# Side-chain recognition between a minibinder and a G-type lysozyme inhibitor

The target is a G-type lysozyme inhibitor from Pseudomonadota, or possibly one domain of it, and the binder is a 90-residue minibinder.

Target sequence: MKPSAFLCAALLFAGLGSLHAEGVRKAIQFPKGQSSATLAASVVRGETDRYDITANAGQTMTVSISSKEENAAFTIYQPGYKSVVDDGVPTITGPTLAGAGEGEDAMKWEGPLPASGKYLIEVGGTRGSASYKLTVTIK

Starting binder: VKIYLIDSSGKTYDRPIENLDVKPGDEVTISKGLLKSKKGRNAIYRIYVGDQIIVVETEPTKDKKKLKENMKEAEKEAEKIKKEILKKLQ

This is the structural model for those sequences.
């Protein structure tokens, strides 16, 4: 099909838009006068959804995630995290919150924040693709 | 390596080539990811065919040398599958 040349260009954009490999990137903002937000989204197996949230040291943050098959989990990076290339794959590296570290498959976290700044909540599927609800509260 | 298809509705199939719906004009791309779990790390190669995804993923391991070996094997499998799909488009 001659639109195949356009499909080849679309394949290049899809490849250039390795944006699929990163999933959603979004800043969490609470509705005016509120200290909590709930998001509903889906993440493809092997991609991650990334959510920024700015907070102050000493505030208490609660993060919870639910999914029908209990197949979504998160990691929380502290301010100062970096994006690096690991084995040819862009990944996030840096200090995490205890209990919500890499590979811990956290579905719930609560505690005082150790630093002021921009935290990153990285959501991924633990089995297949996942549809999830993420709730973040800062008090 | 584990190989499976995720179709456009999100349903998975253990026999991806038999269940893949290849249409003229379908886009075919590959992306690579790294997954982190309690069992270590594994690589995942996603072959996008239109709205469908064939996944090739390695077993999790905490051994970096084994991870690299598994990645080489999975990459070969993913490229082989991509070539097979491209033949069907012609």
């Amino acid at each position: 099909m001659k639109p195949s040349a356009f499909l080849c260009a679309a394949l290049l954009f899809a490849g250039l838009g390795s944006l699929h490999a990163e999933g959603v990137r979004k800043a969490i903002q609470f509705p005016k006068g509120q200290s909590s937000a709930t998001l509903a989204a889906s993440v493809v197996r092997g991609e991650t959804d990334r959510y920024d949230i700015t907070a102050n040291a000493g505030q208490t943050m609660t993060v919870s995630i639910s999914s029908k098959e209990e197949n979504a989990a998160f990691t929380i990076y502290q301010p100062g995290y970096k994006s690096v290339v690991d084995d040819g794959v862009p990944t996030i590296t840096g200090p995490t919150l205890a209990g919500a570290g890499e590979g811990e498959d956290a579905m719930k976290w609560e505690g005082p924040l150790p630093a002021s700044g921009k935290y990153l909540i990285e959501v991924g599927g633990t089995r297949g693709s996942a549809s999830y609800k993420l709730t973040v509260t800062i008090k | 390596v584990k190989i499976y298809l995720i179709d456009s509705s999100g349903k998975t199939y253990d026999r991806p080539i038999e269940n893949l719906d290849v249409k003229p004009g379908d886009e075919v791309t590959i992306s690579k990811g790294l997954l982190k779990s309690k069992k270590g790390r594994n690589a995942i190669y996603r072959i996008y065919v239109g709205d469908q995804i064939i996944v090739v993923e390695t077993e999790p391991t905490k051994d970096k040398k084994k991870l690299k070996e598994n990645m080489k094997e999975a990459e070969k499998e993913a490229e082989k599958i991509k070539k097979e799909i491209l033949k069907k488009l012609q």

The site spans strands and loops of the target, including the V44 to E47 stretch, which carries the basic R45, and acidic patches at D86 and D87 and from E102 to D105. Below, target residues are labelled as such, and all others belong to the binder.

Nothing here comes from an assay: structures and effects on binding alike are computed. Each trial alters the template, the best design so far, and is compared with it.

## Trial 1: Y48->K

Y48->K is likely a wash. On strand 4, the tyrosine rests against target H20 and hydrogen-bonds to target E47. Lysine could in principle pair with that glutamate, but it finds no lasting partner, and the binder shifts. The ring's contacts appear dispensable, though the template keeps Y48.

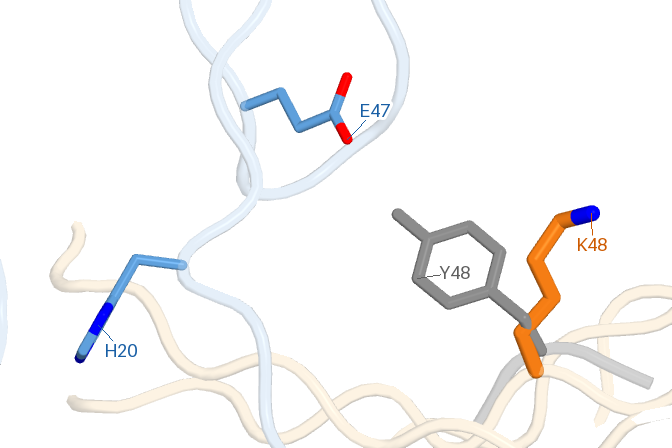
Y48->K beside target H20 and E47, with the old side chain gray, the new one orange and target residues blue. In every panel, a dashed line is a polar contact in that particular model; a bond that most other predictions lack is treated as absent in the text.

## Trial 2: G25->A/R41->L/I44->F

The G25->A/R41->L/I44->F variant should bind far less tightly than the template, and it cannot be placed reliably on the target. On strand 4, leucine removes the charge that pairs with target D86, while phenylalanine may crowd target R45 and G46, where isoleucine fits. G25 is a loop residue without stable contacts. No substitution can be blamed individually.

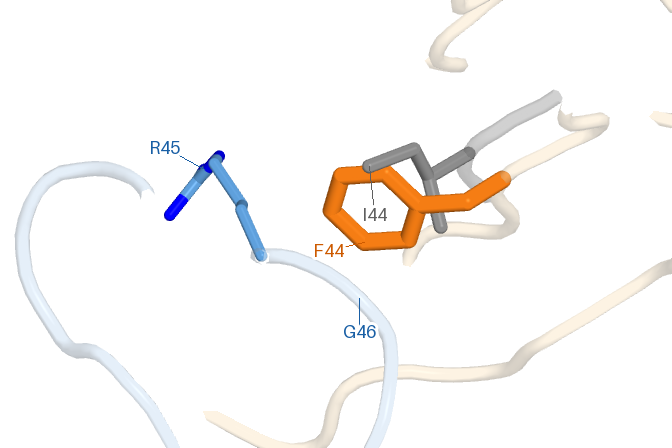
I44->F beside target R45 and G46.

## Trial 3: T12->N

According to the prediction, the T12->N variant binds far better than the template, which it replaces. Neither residue at this strand 2 position holds a target contact. Elsewhere, the backbones of D7 and S9 gain hydrogen bonds to target S129 and S131, and R46 bonds to the backbone of target R45. The benefit seems indirect, perhaps a change in how the nearby loop sits.

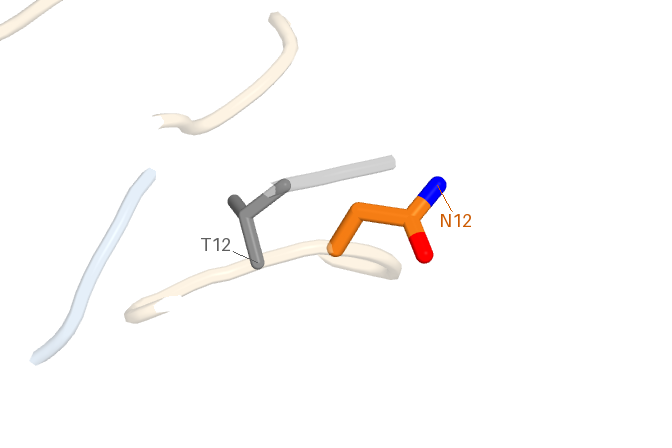
T12->N, with no target residue near enough to draw.

## Trial 4: L35->Y

If L35->Y is introduced, binding is expected to stay about the same. The leucine, on strand 3, only grazes target R45 and G46. Tyrosine lies against target R45 and T126 and hydrogen-bonds to target D105. These richer contacts bring no evident gain, so the template is unchanged.

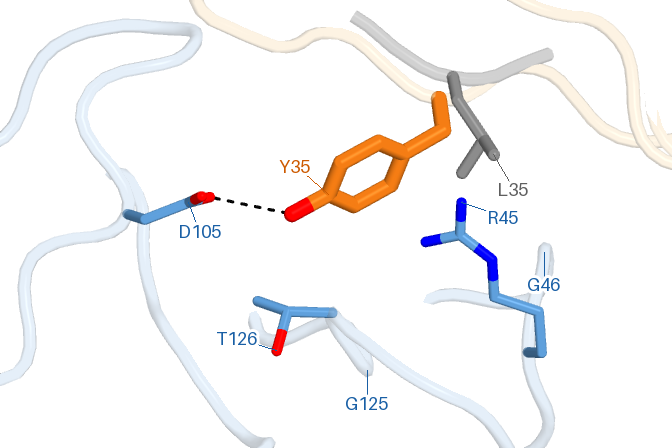
L35->Y among target R45, G46, D105, G125 and T126.

## Trial 5: K36->H

K36->H is likely a major setback. From strand 3, the lysine forms a salt bridge with target E102 and hydrogen-bonds to target Y77 and the backbone of target I92. Histidine, shorter and mostly neutral, reaches only the glutamate. The binder moves, and D7 and S9 lose their hydrogen bonds, suggesting that lysine helps position this template.

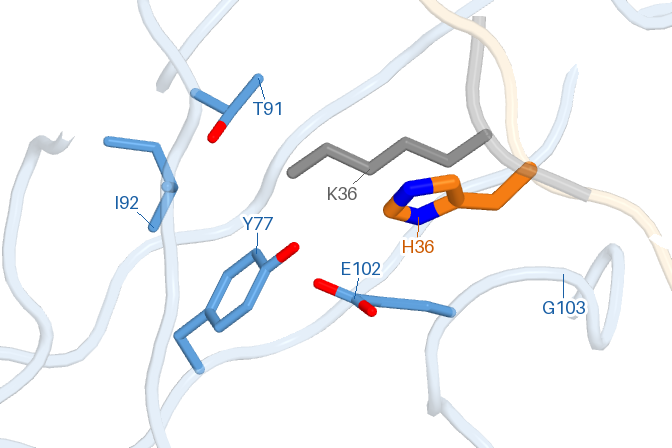
K36->H near target Y77, I92 and E102.

## Trial 6: Y13->I

The Y13->I variant should bind less tightly than the template. On strand 2, the tyrosine both leans on target R127 and hydrogen-bonds to it. Isoleucine has neither the aromatic face nor the hydroxyl that suit arginine, and it makes no persistent contact. The bonds from D7 and S9 also lapse, which may add to the cost.

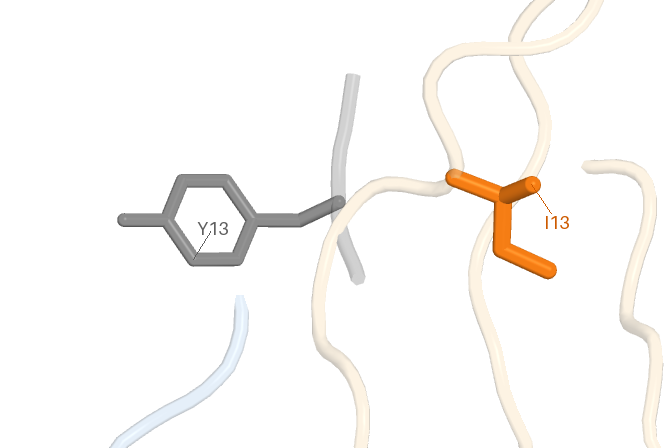
Y13->I, with the old binder laid onto the new pose and no target residue near enough to draw.

## Trial 7: S31->H/L35->H

The S31->H/L35->H variant is predicted to bind much as the template does, and is not adopted. On strand 3, position 31 stays unengaged, while H35 turns leucine's glancing contact with target R45 into packing and a hydrogen bond. R46 trades its bonds to the target backbone for a salt bridge with target E47, so gains and losses may cancel.

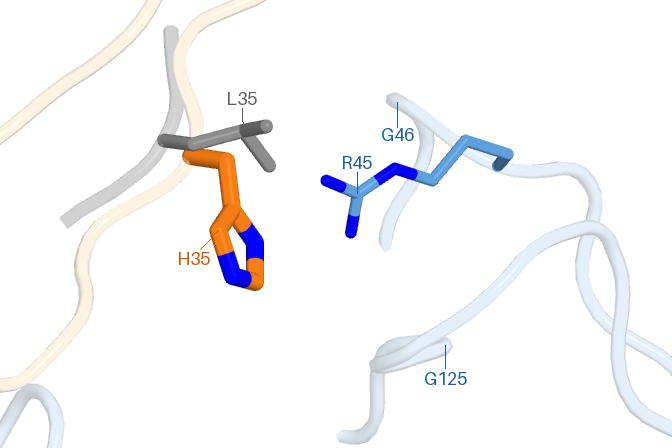
L35->H beside target R45, G46 and G125.

## Trial 8: L34->I/R41->Y/E57->K

With L34->I/R41->Y/E57->K, binding is expected to weaken sharply, and no dependable complex emerges. In the template, L34 nestles against target D86 and V89, R41 pairs with target D86, and E57 on strand 5 pairs with target R45. Removing the charge at 41 and reversing it at 57 are plausible causes, though neither is isolated.

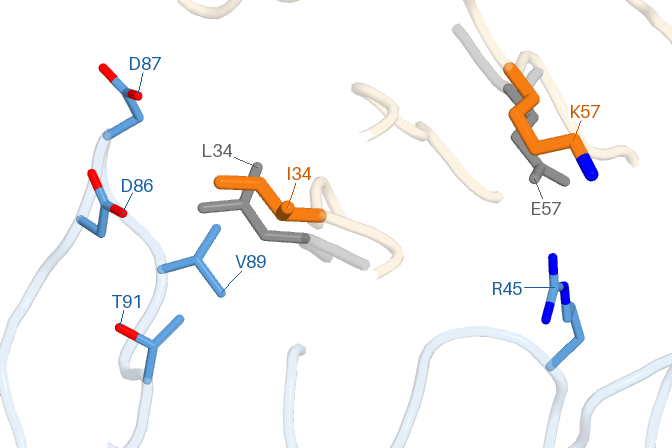
L34->I/E57->K laid onto the template's pose, near target R45, D86, D87, V89 and T91.

## Trial 9: I53->A/L67->Y

I53->A/L67->Y is likely a severe setback, leaving the binder's placement uncertain. I53 on strand 5 meets target V44, a hydrophobic contact that alanine may be too short to keep. L67 on helix 1 merely brushes target D87, and a bulkier tyrosine could disturb the helix's packing. Either might be responsible.

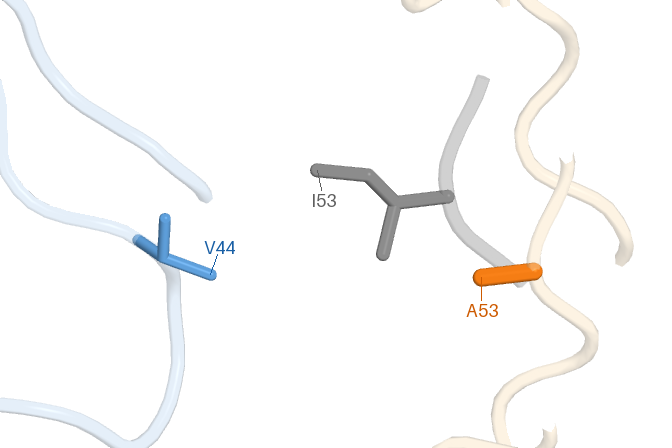
I53->A beside target V44.

## Trial 10: G33->I

The G33->I variant should bind much less tightly than the template. G33, on strand 3, lies just within reach of target G46 and V89. The variant has no reliable bound structure, but a reasonable inference is that the close approach leaves no room for a branched side chain.

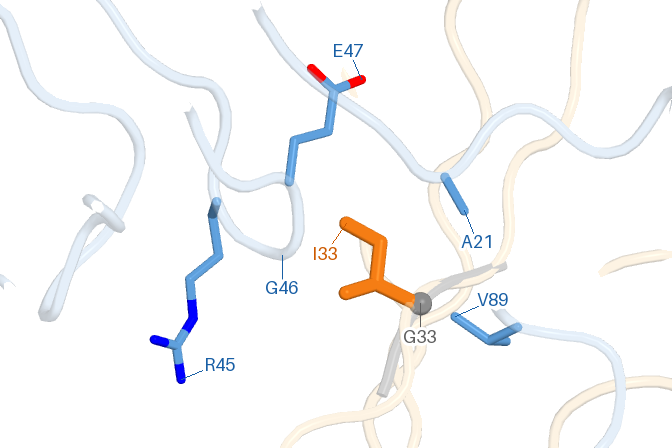
G33->I laid onto the template's pose, among target A21, R45, G46, E47 and V89.

## Trial 11: G33->F/E57->Y

According to the prediction, the G33->F/E57->Y variant binds far worse than the template, with no well-defined docking. Phenylalanine again puts bulk where glycine skims target G46 and V89, and tyrosine cannot reproduce the salt bridge from E57 to target R45. Crowding at 33 fits the result, but the lost charge may also matter.

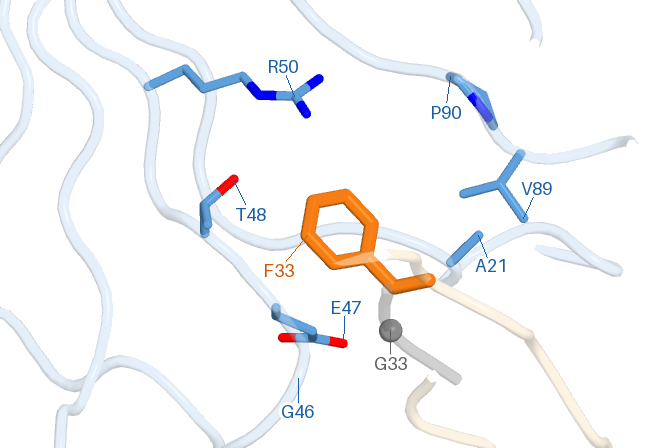
G33->F among target residues including A21, G46, E47 and V89.

## Trial 12: Y13->A/K36->G/K68->N

If Y13->A/K36->G/K68->N is introduced, predicted binding weakens greatly, and the complex is poorly determined. The substitutions remove the ring that meets target R127 and the charges that pair K36 with target E102 and K68 with target D87. Trials 5 and 6 suggest that several of these losses contribute.

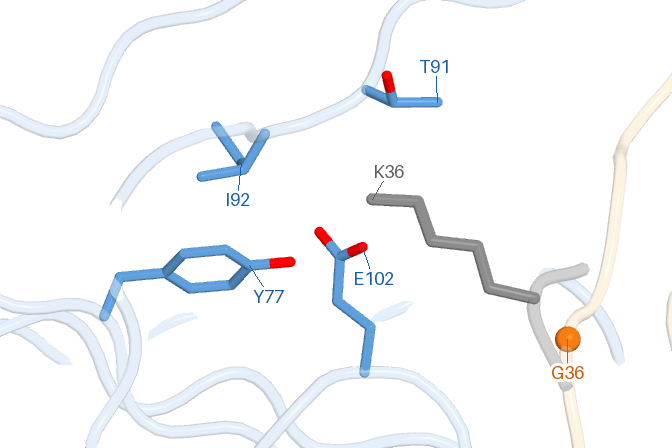
K36->G near target Y77, T91, I92 and E102.

## Trial 13: E57->F

E57->F is likely a large setback, yielding no trustworthy binding mode. The glutamate's salt bridge to target R45 is here removed by a lone substitution. Although aromatic rings can stack on arginine, this position appears to need a carboxylate.

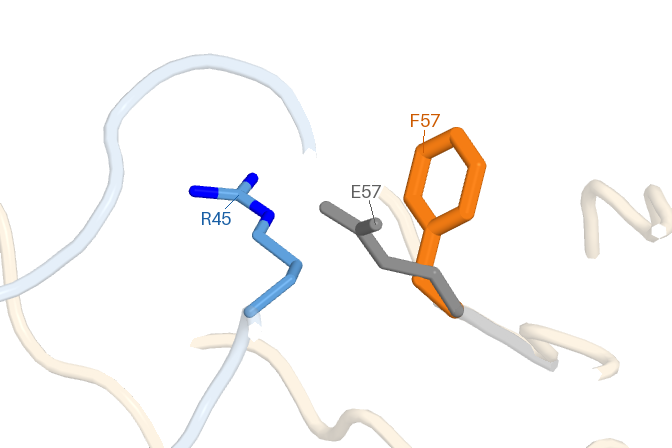
E57->F laid onto the template's pose, beside target R45.

## Trial 14: K32->E/K68->R

The K32->E/K68->R variant should bind far less tightly than the template, and its orientation is unresolved. K32 on strand 3 hydrogen-bonds to the backbone of target D87 and lies along target V89. Glutamate cannot donate that bond and may be repelled by the acidic patch. Arginine at 68 preserves the charge facing target D87, but its different shape could also contribute.

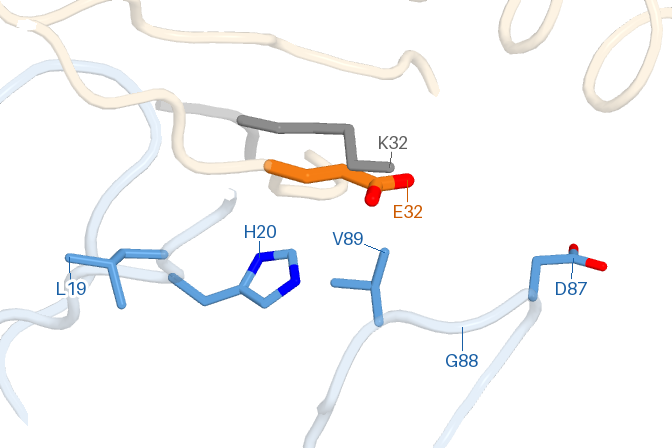
K32->E near target L19, H20, D87, G88 and V89.

## Trial 15: K68->E

The K68->E variant is predicted to bind far worse than the template. The lysine on helix 1 forms a salt bridge with target D87, whereas glutamate finds no stable partner. The binder shifts, and the bonds from D7 and S9 disappear. Repulsion between like charges is a natural explanation.

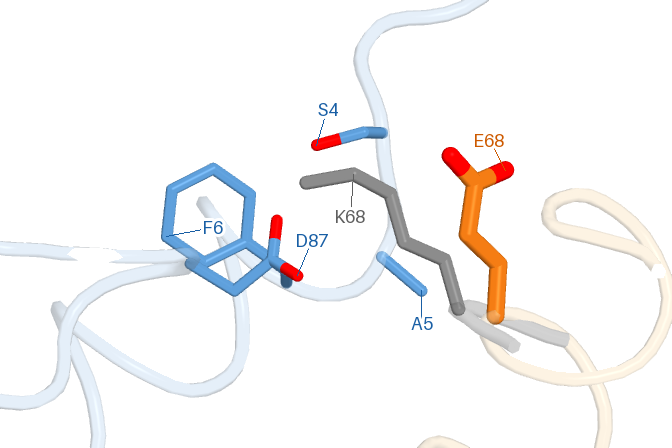
K68->E with target S4, A5, F6 and D87.

## Trial 16: E57->D

If E57->D is introduced, binding is expected to weaken. Aspartate retains the salt bridge with target R45, so the contacts alone do not explain the loss. Its shorter reach may give poorer geometry, while the preserved charge may be why it fares better than phenylalanine.

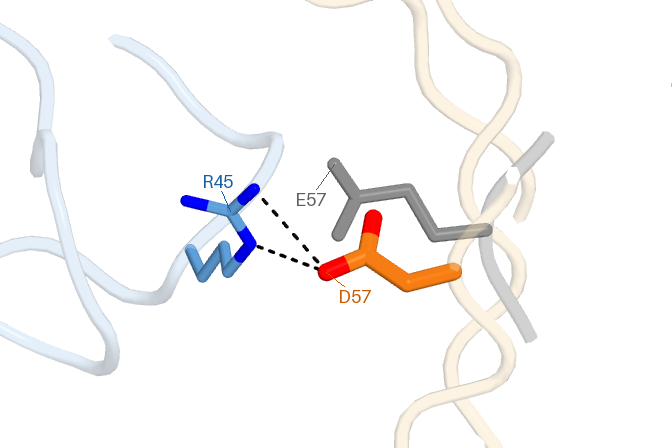
E57->D beside target R45.

## Trial 17: S8->T/K38->E

S8->T/K38->E is likely a setback. Both positions lie in loops. Threonine gives up serine's light touch on target S42, V44 and S129, and S9 loses its bond to target S131. K38 skims target G103 and E104, but glutamate skims only the glycine. Loop distortion and charge repulsion are both possible causes.

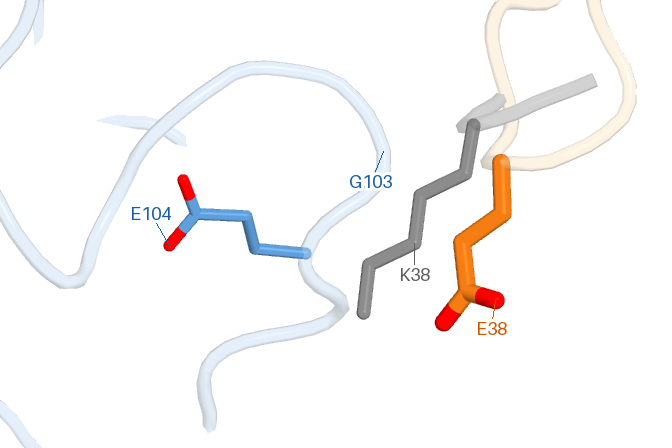
K38->E beside target G103 and E104.

## Trial 18: I6->T/S9->A

The I6->T/S9->A variant should bind far more tightly than the template, and takes its place with N12 retained. On strand 1, threonine turns isoleucine's marginal contact with target S129 into a hydrogen bond. A9 loses the backbone bond to target S131, but the S8 backbone bonds to target S42, and Y4 and N12 settle against target G128.

A better fit along this polar edge seems to outweigh the losses, which include the bonds from D7 to target S129 and from K36 to target I92. Neither substitution can be credited alone.

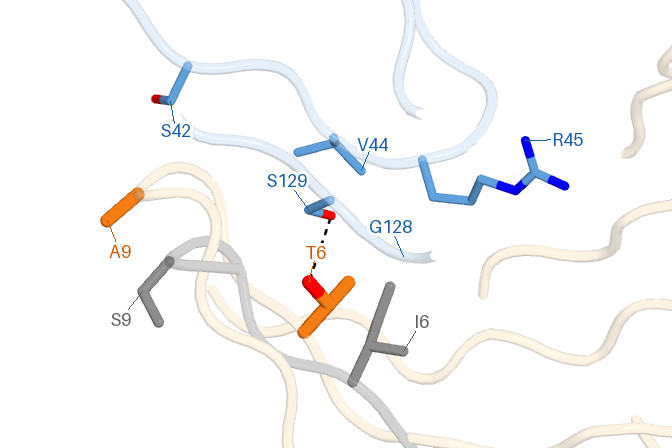
I6->T/S9->A near target S42, V44, R45, G128 and S129.

## Trial 19: L35->Y/K36->H/R46->Q

According to the prediction, the L35->Y/K36->H/R46->Q variant binds better than the template, and it is carried forward. Y35 keeps leucine's contact with target R45, adds target G124 and T126, and hydrogen-bonds to target D105. H36 lies against target E102 and G103. On strand 4, Q46 exchanges arginine's contacts with target G46 and E47 for a bond to the backbone of target R45.

Alone in an earlier template, L35->Y is predicted to be neutral and K36->H very harmful. By this stage, however, K36 only rests against target E102, so replacing it may cost less. R46->Q is never tried alone, and the gain belongs to the combination.

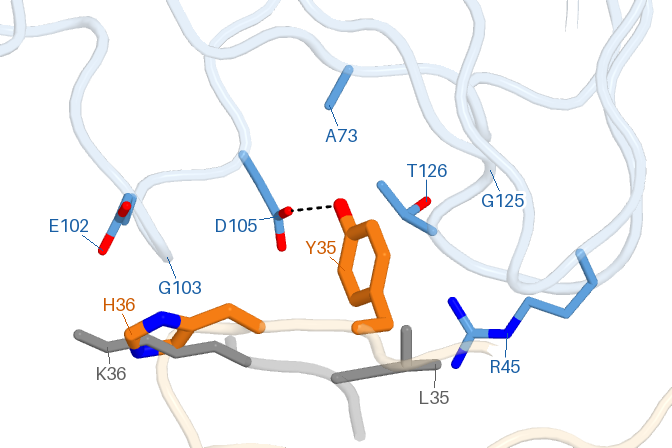
L35->Y/K36->H among target residues including R45, E102, G103, D105 and T126.

## The resulting design

The best design carries I6->T/S9->A/T12->N/L35->Y/K36->H/R46->Q. It is predicted to bind far better than the starting binder, through a confidently modelled interface.

Final binder: VKIYLTDSAGKNYDRPIENLDVKPGDEVTISKGLYHSKKGRNAIYQIYVGDQIIVVETEPTKDKKKLKENMKEAEKEAEKIKKEILKKLQ

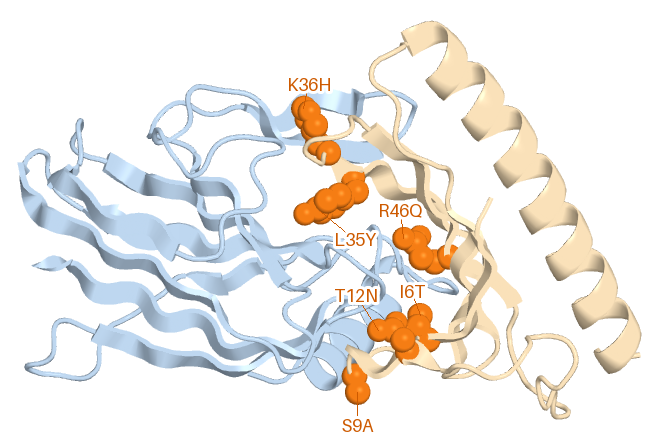
The whole final complex, with the target pale blue, the binder pale orange and side chains that differ from the start as orange spheres.

## What this target wants from a binder

The predictions favor complementary charges, most clearly glutamate at 57 facing target R45 and lysine at 68 facing target D87. K32 and R41 meet the acidic patch at target D86 and D87, while L34, I44 and I53 supply nonpolar packing, although the evidence for these positions comes only from combined substitutions.

Along target G128 and S129, the predictions favor small polar residues: asparagine at 12, and threonine at 6 together with alanine at 9. Tyrosine is preferred to isoleucine at 13, though it holds no firm contact in the final complex. Y35, H36 and Q46 are favored as a set, and position 48 tolerates lysine.

The changes to avoid, by these predictions, are bulk at G33, a shorter or uncharged residue at 57, an acid at 68, and histidine at 36 where lysine still holds its salt bridge and hydrogen bonds.